The target is a twin-arginine translocation signal domain-containing protein from Halarchaeum.

Target sequence: MDRRTLLRGAGTVALAALAGCAGTESAESSLLVASEDFHFDDDGALVVTAVVSNVGDARHGATVVFAPEVNGELVERRIEVELGAHETRAVETTYGDVDEADVSSLELSVSLEDVR

Starting minibinder: QLFLDLRAFLLEAHGDALARLFERYAPKGDPLEVLRAIIDEIEDKVESDRKARDILNFVLQVIQEFQKENQGNKEARREARELKERAIRLLQRQ

Predicted starting complex, target first:
Amino acid sequence: MDRRTLLRGAGTVALAALAGCAGTESAESSLLVASEDFHFDDDGALVVTAVVSNVGDARHGATVVFAPEVNGELVERRIEVELGAHETRAVETTYGDVDEADVSSLELSVSLEDVR
Amino acid sequence: QLFLDLRAFLLEAHGDALARLFERYAPKGDPLEVLRAIIDEIEDKVESDRKARDILNFVLQVIQEFQKENQGNKEARREARELKERAIRLLQRQ
């Protein structure tokens, strides 16, 4: 079990987009989800965060799709963003009905859709 | 190991520039210490150098992968979060 194989499969796609901008800038090659994370706030509620970066020279927009799978149940939320050239922005959403005490598993994914 | 996997990944994805930076700061130790050293090296350049910003965005993604691999380690997650917050602040300064 080679972590190299897993990291290469997932990470290569994301990092190739950062490394491979040799031609005309496109929206999809300029926006990336640099980080995704979750935590529980002082009330115990689930907070999901994403950091989105525009590594291009033009303004781009996208829909940030938060897709936490809590106890096997997918609870999707969508937030629209517009980022200027080289802008990095933190985006978050709070699931007030998801309490830390009730969470036995959590798998987080965050993606971008409708990239323009 | 994480260090060796990361080095190989950098060589494949970003060519020599990031790999050389990693090799200069690759201690025999904690992956987060390596990433912190990389951030220390480039932090003064992030506002004016596109390559430094690209490296910092990459570092964030590596910290993310580290957190996924260390979900059961409370101390590692806290240290990783602190480092991510620092990197994010640097990226948001313009």

Every structure and effect described here comes from comparing computed models, and none has been measured.

Design 1 makes the mutation E69D in binder helix 4, where Glu69 has no stable contact with the target. Predicted binding moves neither up nor down, so the parent, the best design so far, stays. Asp69 only grazes target Leu6, and binder Arg81 loses its salt bridge to target Asp37. Shortening this peripheral acid seems to matter little.

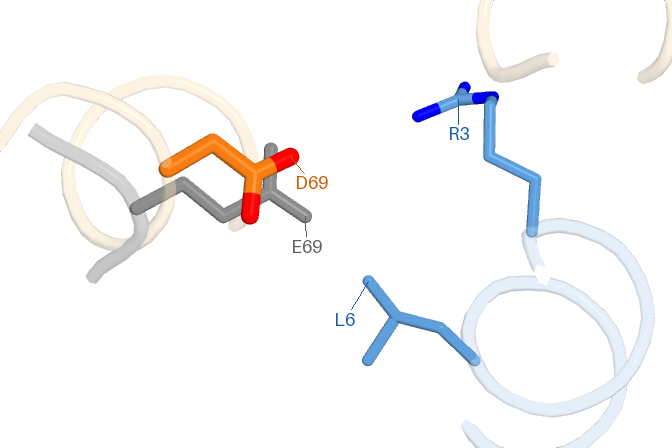
E69D near target Arg3 and Leu6, with the old side chain gray, the new one orange and target residues blue. Only one of the repeated predictions is pictured each time, with dashes for its possible hydrogen bonds; some don't hold up in repeat predictions, and the text doesn't count them.

Design 2 tries R50N in helix 4. Arg50 forms a salt bridge with target Asp57 and lies against target His86. The binder with R50N is a stronger predicted hit and becomes the parent. Asn50 keeps the His86 contact without the salt bridge, the binder repositions, and its Lys84 loses a hydrogen bond to the backbone of target Glu36. Lost bonds do not explain a gain, but the shorter side chain may allow a better overall fit.

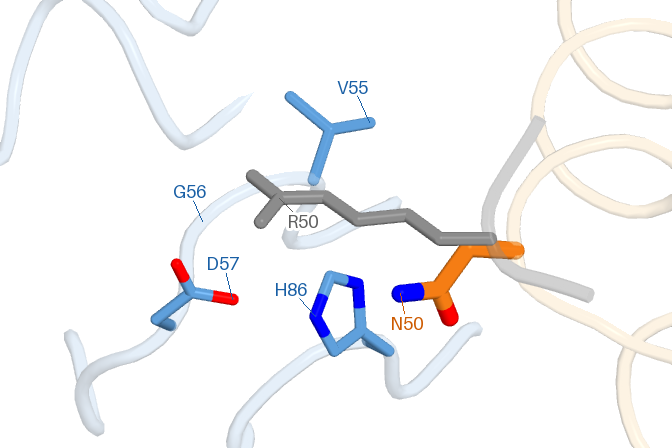
R50N with target Val55, Asp57 and His86.

Design 3 combines L2A and D5Q, at helix 1 positions with no lasting target contact, with R77V in helix 5, where Arg77 pairs with target Asp37. Introducing them lowers predicted affinity, and they are dropped. None of the new residues engages the target. Binder Lys84 also loses Asp37, while binder Phe9 and Gln61 leave target Leu18 and Ala34. Less positive charge at Asp37 is a plausible cause, though R77V is not tested alone.

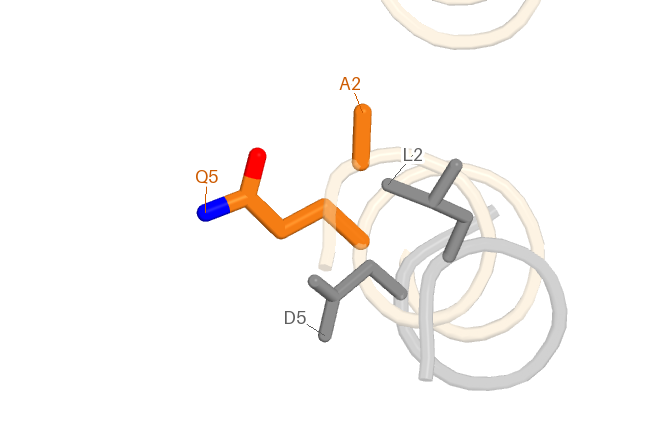
L2A and D5Q, with the old binder laid onto the new pose and no target residue close enough to draw.

Design 4 carries E65Y and K84Y. Binder Glu65 has no regular partner, whereas Lys84 rests on target Ser35, hydrogen bonds to it and pairs with target Asp37. Predicted binding falls steeply, and the parent stays. No reliable bound arrangement emerges. Tyrosine cannot replace lysine's charge, which makes K84Y the likelier suspect.

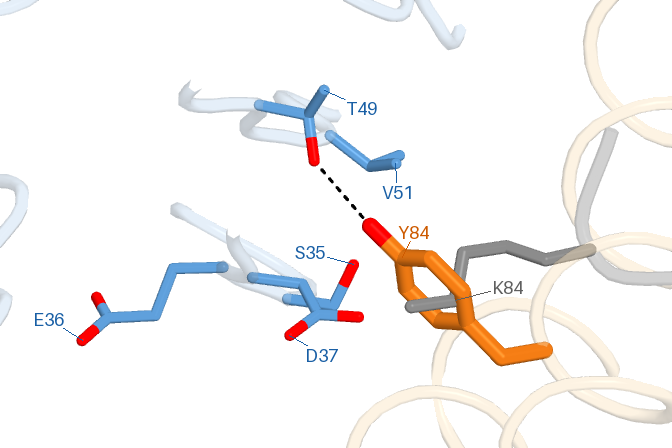
K84Y with target Ser35, Glu36 and Asp37.

Design 5 brings together N50Q, N57Y, R81S and K84N. In the parent, Asn50 touches target His86, Asn57 hydrogen bonds to target Ser53, and Arg81 and Lys84 both pair with target Asp37. This binder is a far weaker predicted hit and is set aside. The model cannot place it with confidence. Neutralizing these partners of Asp37 could be responsible, as could crowding by tyrosine at Ser53.

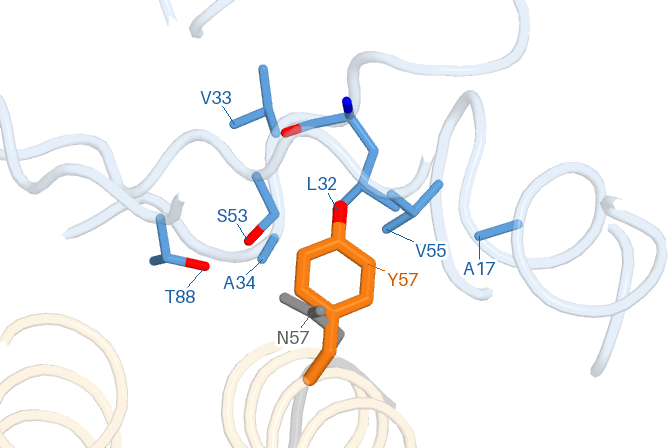
N57Y laid onto the parent's pose, near target Ala34, Ser53 and Val55.

Design 6 has F9L, A13Q, E47K and I63A. Of the old residues, only Phe9 in helix 1 holds a contact, against target Leu18. Introducing the set raises predicted affinity, and all four mutations carry forward. The binder shifts and Gln13 brushes target Leu15, Leu18 and Ala19, while Leu9, Lys47 and Ala63 make no consistent contact. Such light touches do not explain the gain.

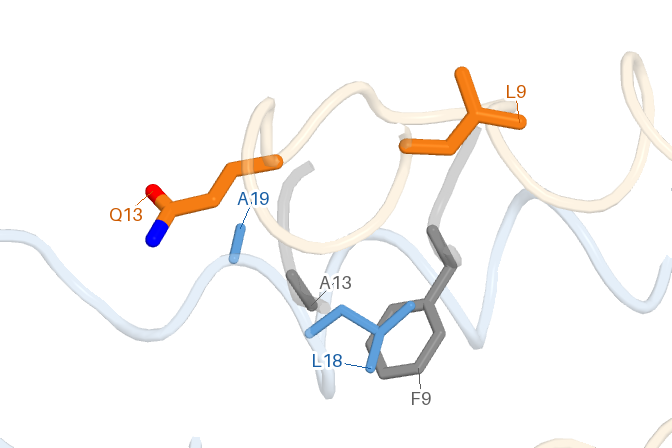
F9L and A13Q near target Leu18 and Ala19, with the old binder laid onto the new pose.

Design 7 tests Q13N, N50R and F58R. Besides Gln13's light contacts, the parent has Asn50 packed against and hydrogen bonded to target His86, and Phe58 against target Ala14. The predicted direction for binding is downward, so the parent stands. Asn13 loses touch, Arg58 packs against target Leu18 and bonds to its backbone, and Arg50 regains target Asp57 but lacks the His86 hydrogen bond. This agrees with the preference for asparagine in design 2, although the other mutations may contribute.

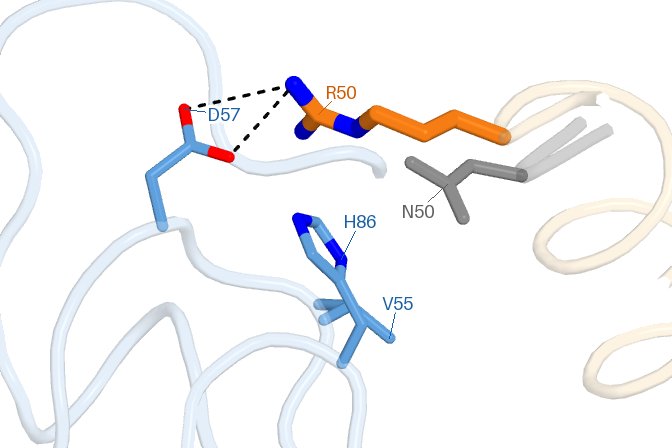
N50R with target Val55, Asp57 and His86.

Design 8 makes only I88T, in helix 5, where Ile88 sits against target Val51. The binder with I88T is a much weaker predicted hit and is not kept. It has no dependable docked position. Threonine is branched like isoleucine but smaller and more polar, so in this parent it may cover the valine too poorly.

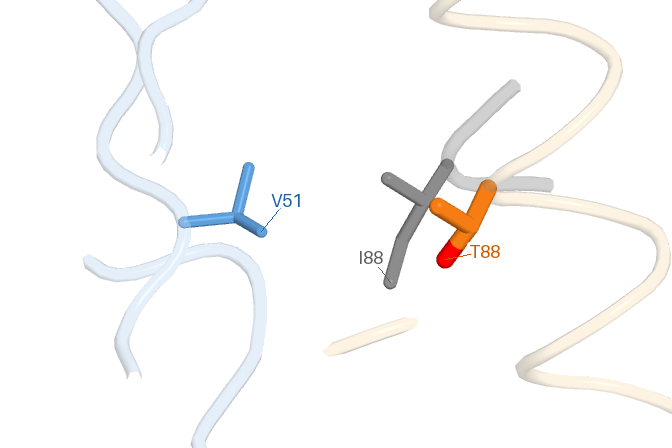
I88T beside target Val51.

Design 9 pairs F58G with Q64N in helix 4. Phe58 touches target Ala14, and Gln64 lies over target Ser35 and Glu36, bonding to the Glu36 backbone. Introducing the pair increases predicted affinity, giving a new parent. Gly58 makes no stable contact, Asn64 keeps Ser35 and the backbone bond, and binder Gln67 gains a hydrogen bond to target Asp37. Smaller side chains may let the helix settle better against this strand, but neither mutation can be credited alone.

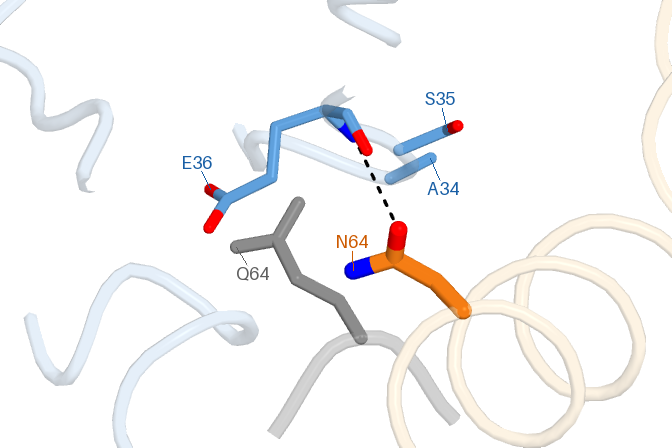
Q64N with target Ala34, Ser35 and Glu36.

Design 10 combines Q61I, I88T and R89E. Gln61 lies on target Leu32 and Ala34, Ile88 lies on target Val51, and Arg89 has no steady partner. Predicted binding moves upward, and all three mutations are retained. Ile61 offers the same nonpolar pair a hydrocarbon surface, which probably suits them better than an amide. Glu89 stays free, binder Thr88 touches Val51, and binder Leu60 now reaches Val51 too. That extra cover may be why threonine is tolerated here, unlike in design 8.

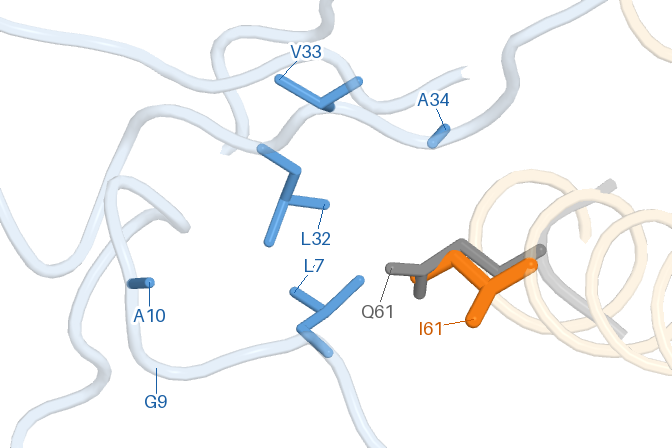
Q61I with target Leu32, Val33 and Ala34.

Design 11 tries L60H and E65Q in helix 4. Leu60 nestles among target Ala34, Ser35 and Val51, while Glu65 skims target Thr5, Leu6 and Arg8. This binder is a far weaker predicted hit, and the parent remains. His60 keeps leucine's neighbors and adds a hydrogen bond to Ser35, while Gln65 loses touch. Binder Arg77 replaces Arg81 at target Asp37, binder Lys84 loses its Ser35 hydrogen bond, and binder Thr88 leaves Val51. A polar ring in a largely nonpolar site may cost more than its new bond returns.

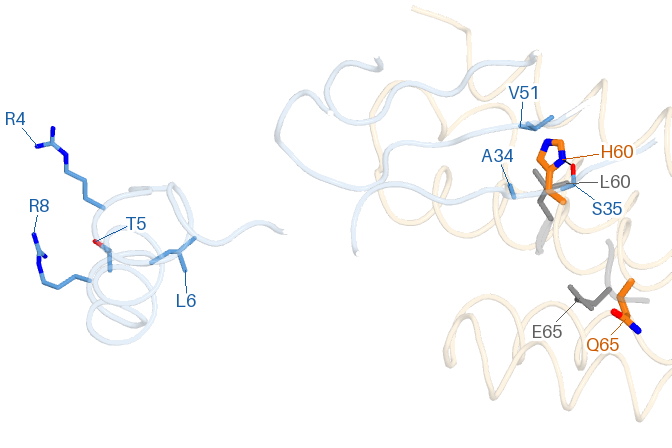
L60H and E65Q with target Thr5, Leu6, Arg8, Ala34, Ser35 and Val51.

Design 12 carries D5Y, L9M, L60Y and Q92E. Asp5 touches target Leu6, Leu9 is free, Leu60 occupies its site by target Val51, and Gln92 rests on target Thr88. Introducing these sharply lowers predicted affinity, so none is kept. No convincing complex forms in the model. Tyrosine may be too bulky at position 60, though the accompanying changes leave that uncertain.

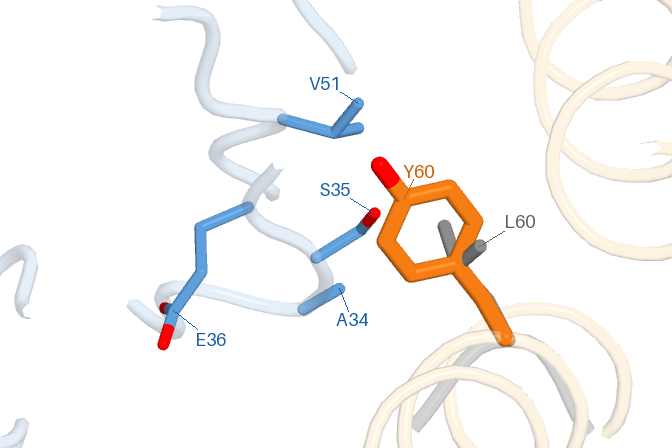
L60Y laid onto the parent's pose, with target Ala34, Ser35, Glu36 and Val51.

Design 13 isolates Q92E, near the end of helix 5, where Gln92 contacts target Thr88. Predicted binding stays about level, and the parent is unchanged. Glu92 spreads over target Thr88, Arg89 and Ala90 and bonds to the Ala90 backbone. These added contacts bring no clear benefit, and Q92E alone is unlikely to explain design 12.

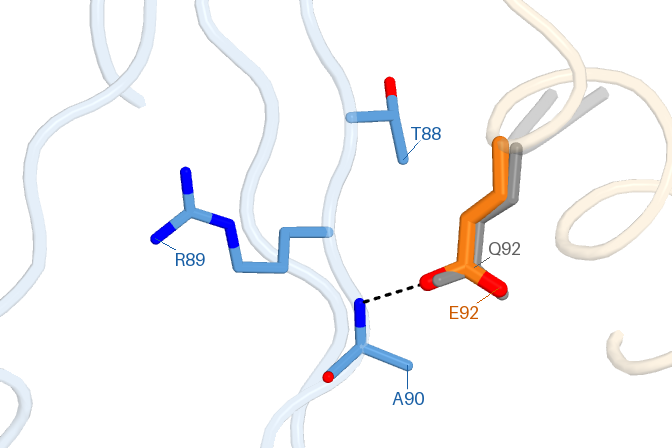
Q92E with target Thr88, Arg89 and Ala90.

Design 14 has D5Y, E12A, E65Q and L91H. Asp5 touches target Leu6, Glu12 is free, Glu65 skims the target's N-terminal segment, and Leu91 lies against target Thr88. The result is a much weaker predicted hit and is discarded. Its placement on the target is uncertain. Histidine may spoil leucine's nonpolar contact, but D5Y and E65Q have each appeared in another steep decline, so the cause is unresolved.

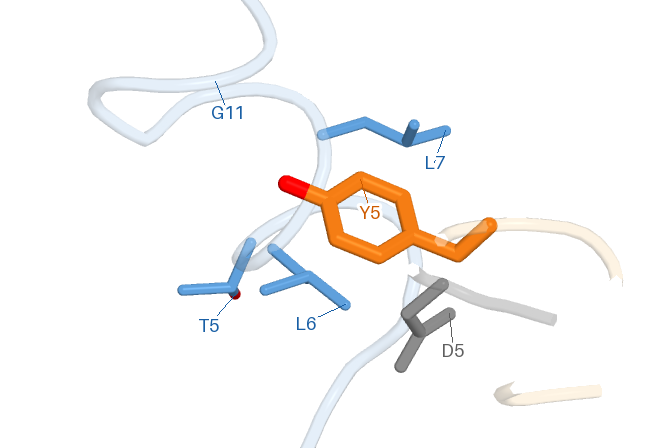
D5Y with target Thr5, Leu6, Leu7 and Gly11.

Design 15 makes R53K, N57V and L60M along helix 4. Arg53 bonds to the backbone of target His86, Asn57 bonds to target Ser53, and Leu60 covers target Ala34, Ser35 and Val51. Introducing them keeps predicted affinity about the same, so the parent stays. Lys53 only grazes His86, Val57 packs against target Ser53 and Val55, and Met60 preserves leucine's contacts. Binder Asn50 loses its His86 hydrogen bond, and binder Gln92 leaves target Thr88. Nonpolar packing may offset the lost bonds.

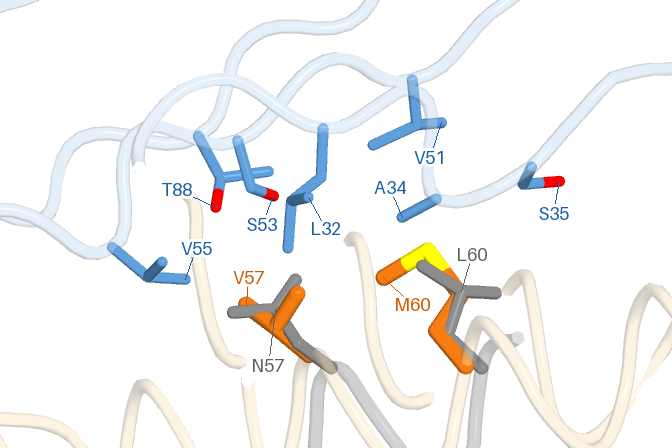
N57V and L60M with target Ala34, Ser35, Val51, Ser53 and Val55.

Design 16 tests E12K, K68H, K84R and Q92R. Glu12 is free, Lys68 pairs with target Glu36 while sitting near the like-charged target Arg8, and Gln92 touches target Thr88. Lys84 bonds to target Ser35, the Glu36 backbone and Asp37. Predicted binding drops steeply, and the set is rejected. The model finds no trustworthy pose. Mostly neutral histidine would weaken the Glu36 pairing, and arginine may not reproduce lysine's geometry despite sharing its charge.

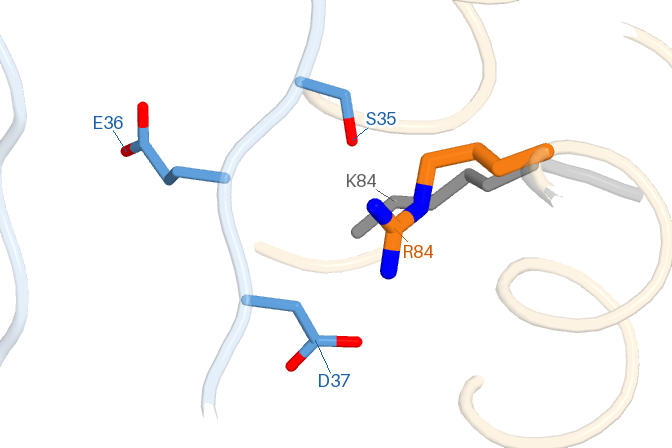
K84R laid onto the parent's pose, with target Ser35, Glu36 and Asp37.

Design 17 examines R53K alone, replacing the arginine that bonds to the backbone of target His86. This binder is a comparable predicted hit and does not displace the parent. Lys53 makes only slight contact with His86, and after a shift binder Glu65 meets target Ala10. As design 15 suggested, the backbone bond appears dispensable.

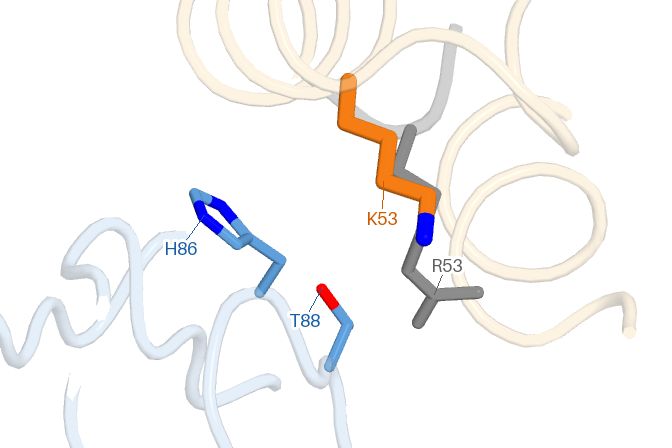
R53K with target His86 and Thr88.

Design 18 combines R53K, L60S, N64M and Q92H. The old residues contact, in turn, target His86, the patch around target Val51, target Ser35 with the Glu36 backbone, and target Thr88. Introducing these greatly lowers predicted affinity, and the parent is retained. No binding mode is clearly defined. Since R53K alone is tolerated, suspicion falls on the others: serine would leave the patch underfilled, and methionine cannot make asparagine's hydrogen bond.

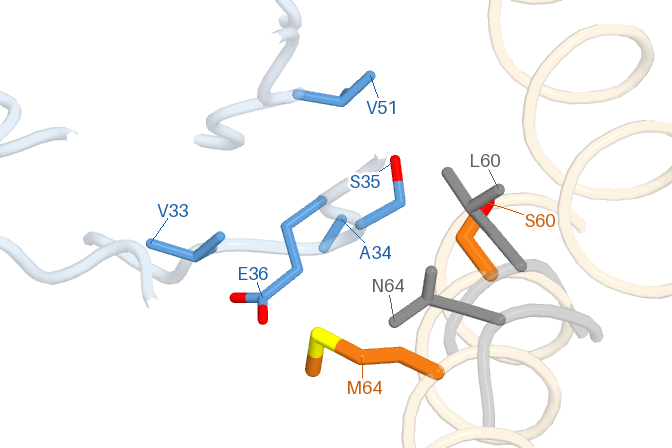
N64M and L60S with target Ala34, Ser35, Glu36 and Val51.

Design 19 carries Q13W, N64L and K84T. Gln13 now brushes target Ser29 and Val55, while Asn64 and Lys84 both bond to the backbone of target Glu36, and Lys84 also holds target Ser35 and Asp37. The predicted direction for binding is downward, so the parent stays. Trp13 packs against target Leu15, Leu18 and Ala19, and binder Asn57 and Ile61 also gain contacts along that N-terminal stretch. However, Leu64 merely rests on Glu36, Thr84 grazes Ser35, and binder Leu60 and Gln67 lose target Val51 and Asp37, respectively. The new packing apparently cannot repay the weakened hold on the strand.

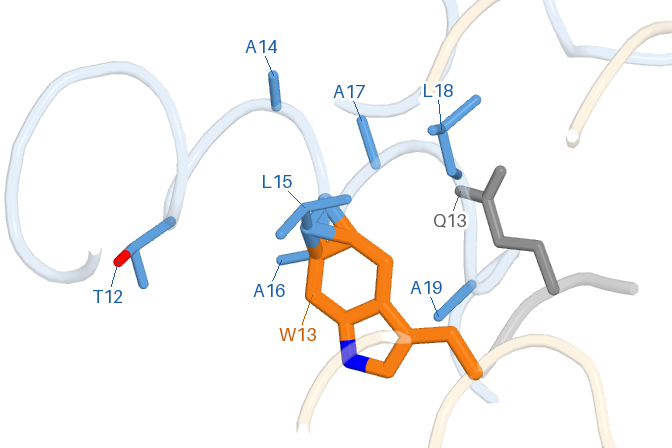
Q13W with target Leu15, Leu18 and Ala19.

The best binder overall is design 10, predicted with a confident interface to bind far better than the start. It carries F9L, A13Q, E47K, R50N, F58G, Q61I, I63A, Q64N, I88T and R89E.

Final sequence: QLFLDLRALLLEQHGDALARLFERYAPKGDPLEVLRAIIDEIEDKVKSDNKARDILNGVLIVANEFQKENQGNKEARREARELKERATELLQRQ

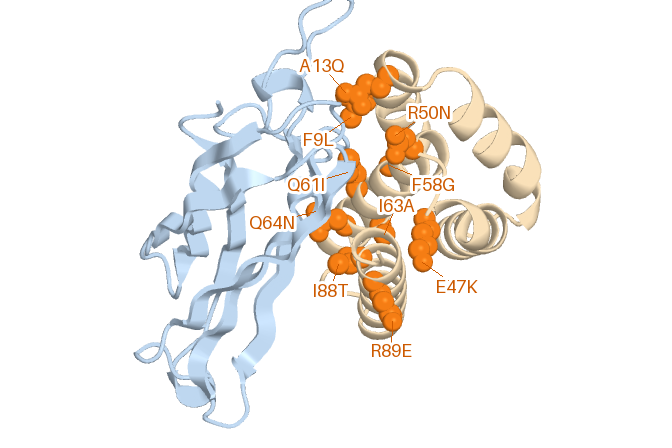
The final complex, with the target pale blue, the binder pale orange and side chains that differ from the start as orange spheres.

The predictions favor a binder that lays helices 4 and 5 across the target's strands. At target Ser35, Glu36 and Asp37, they favor polar and positive partners: binder Lys84, Arg81 and Lys68 for salt bridges, and Asn64 and Gln67 for hydrogen bonds. Every design replacing Lys84 ranks lower, although each has other mutations too.

Over target Leu32, Ala34 and Val51, the models prefer medium-sized nonpolar side chains, with leucine or methionine at binder position 60 and isoleucine at 61. Binder position 88 also covers Val51, and threonine is accepted there only in the design where Leu60 shares the job. Asparagine is favored over arginine at binder position 50, facing target His86, and binder Leu91 supplies packing against target Thr88. Binder positions 53, 57, 69 and 92 allow some variation.

The predictions argue against removing positive charge near target Asp37, putting histidine, tyrosine or serine at binder position 60, and trading strand contacts for packing on the target's N-terminal stretch, though these lessons all rest on combined mutations.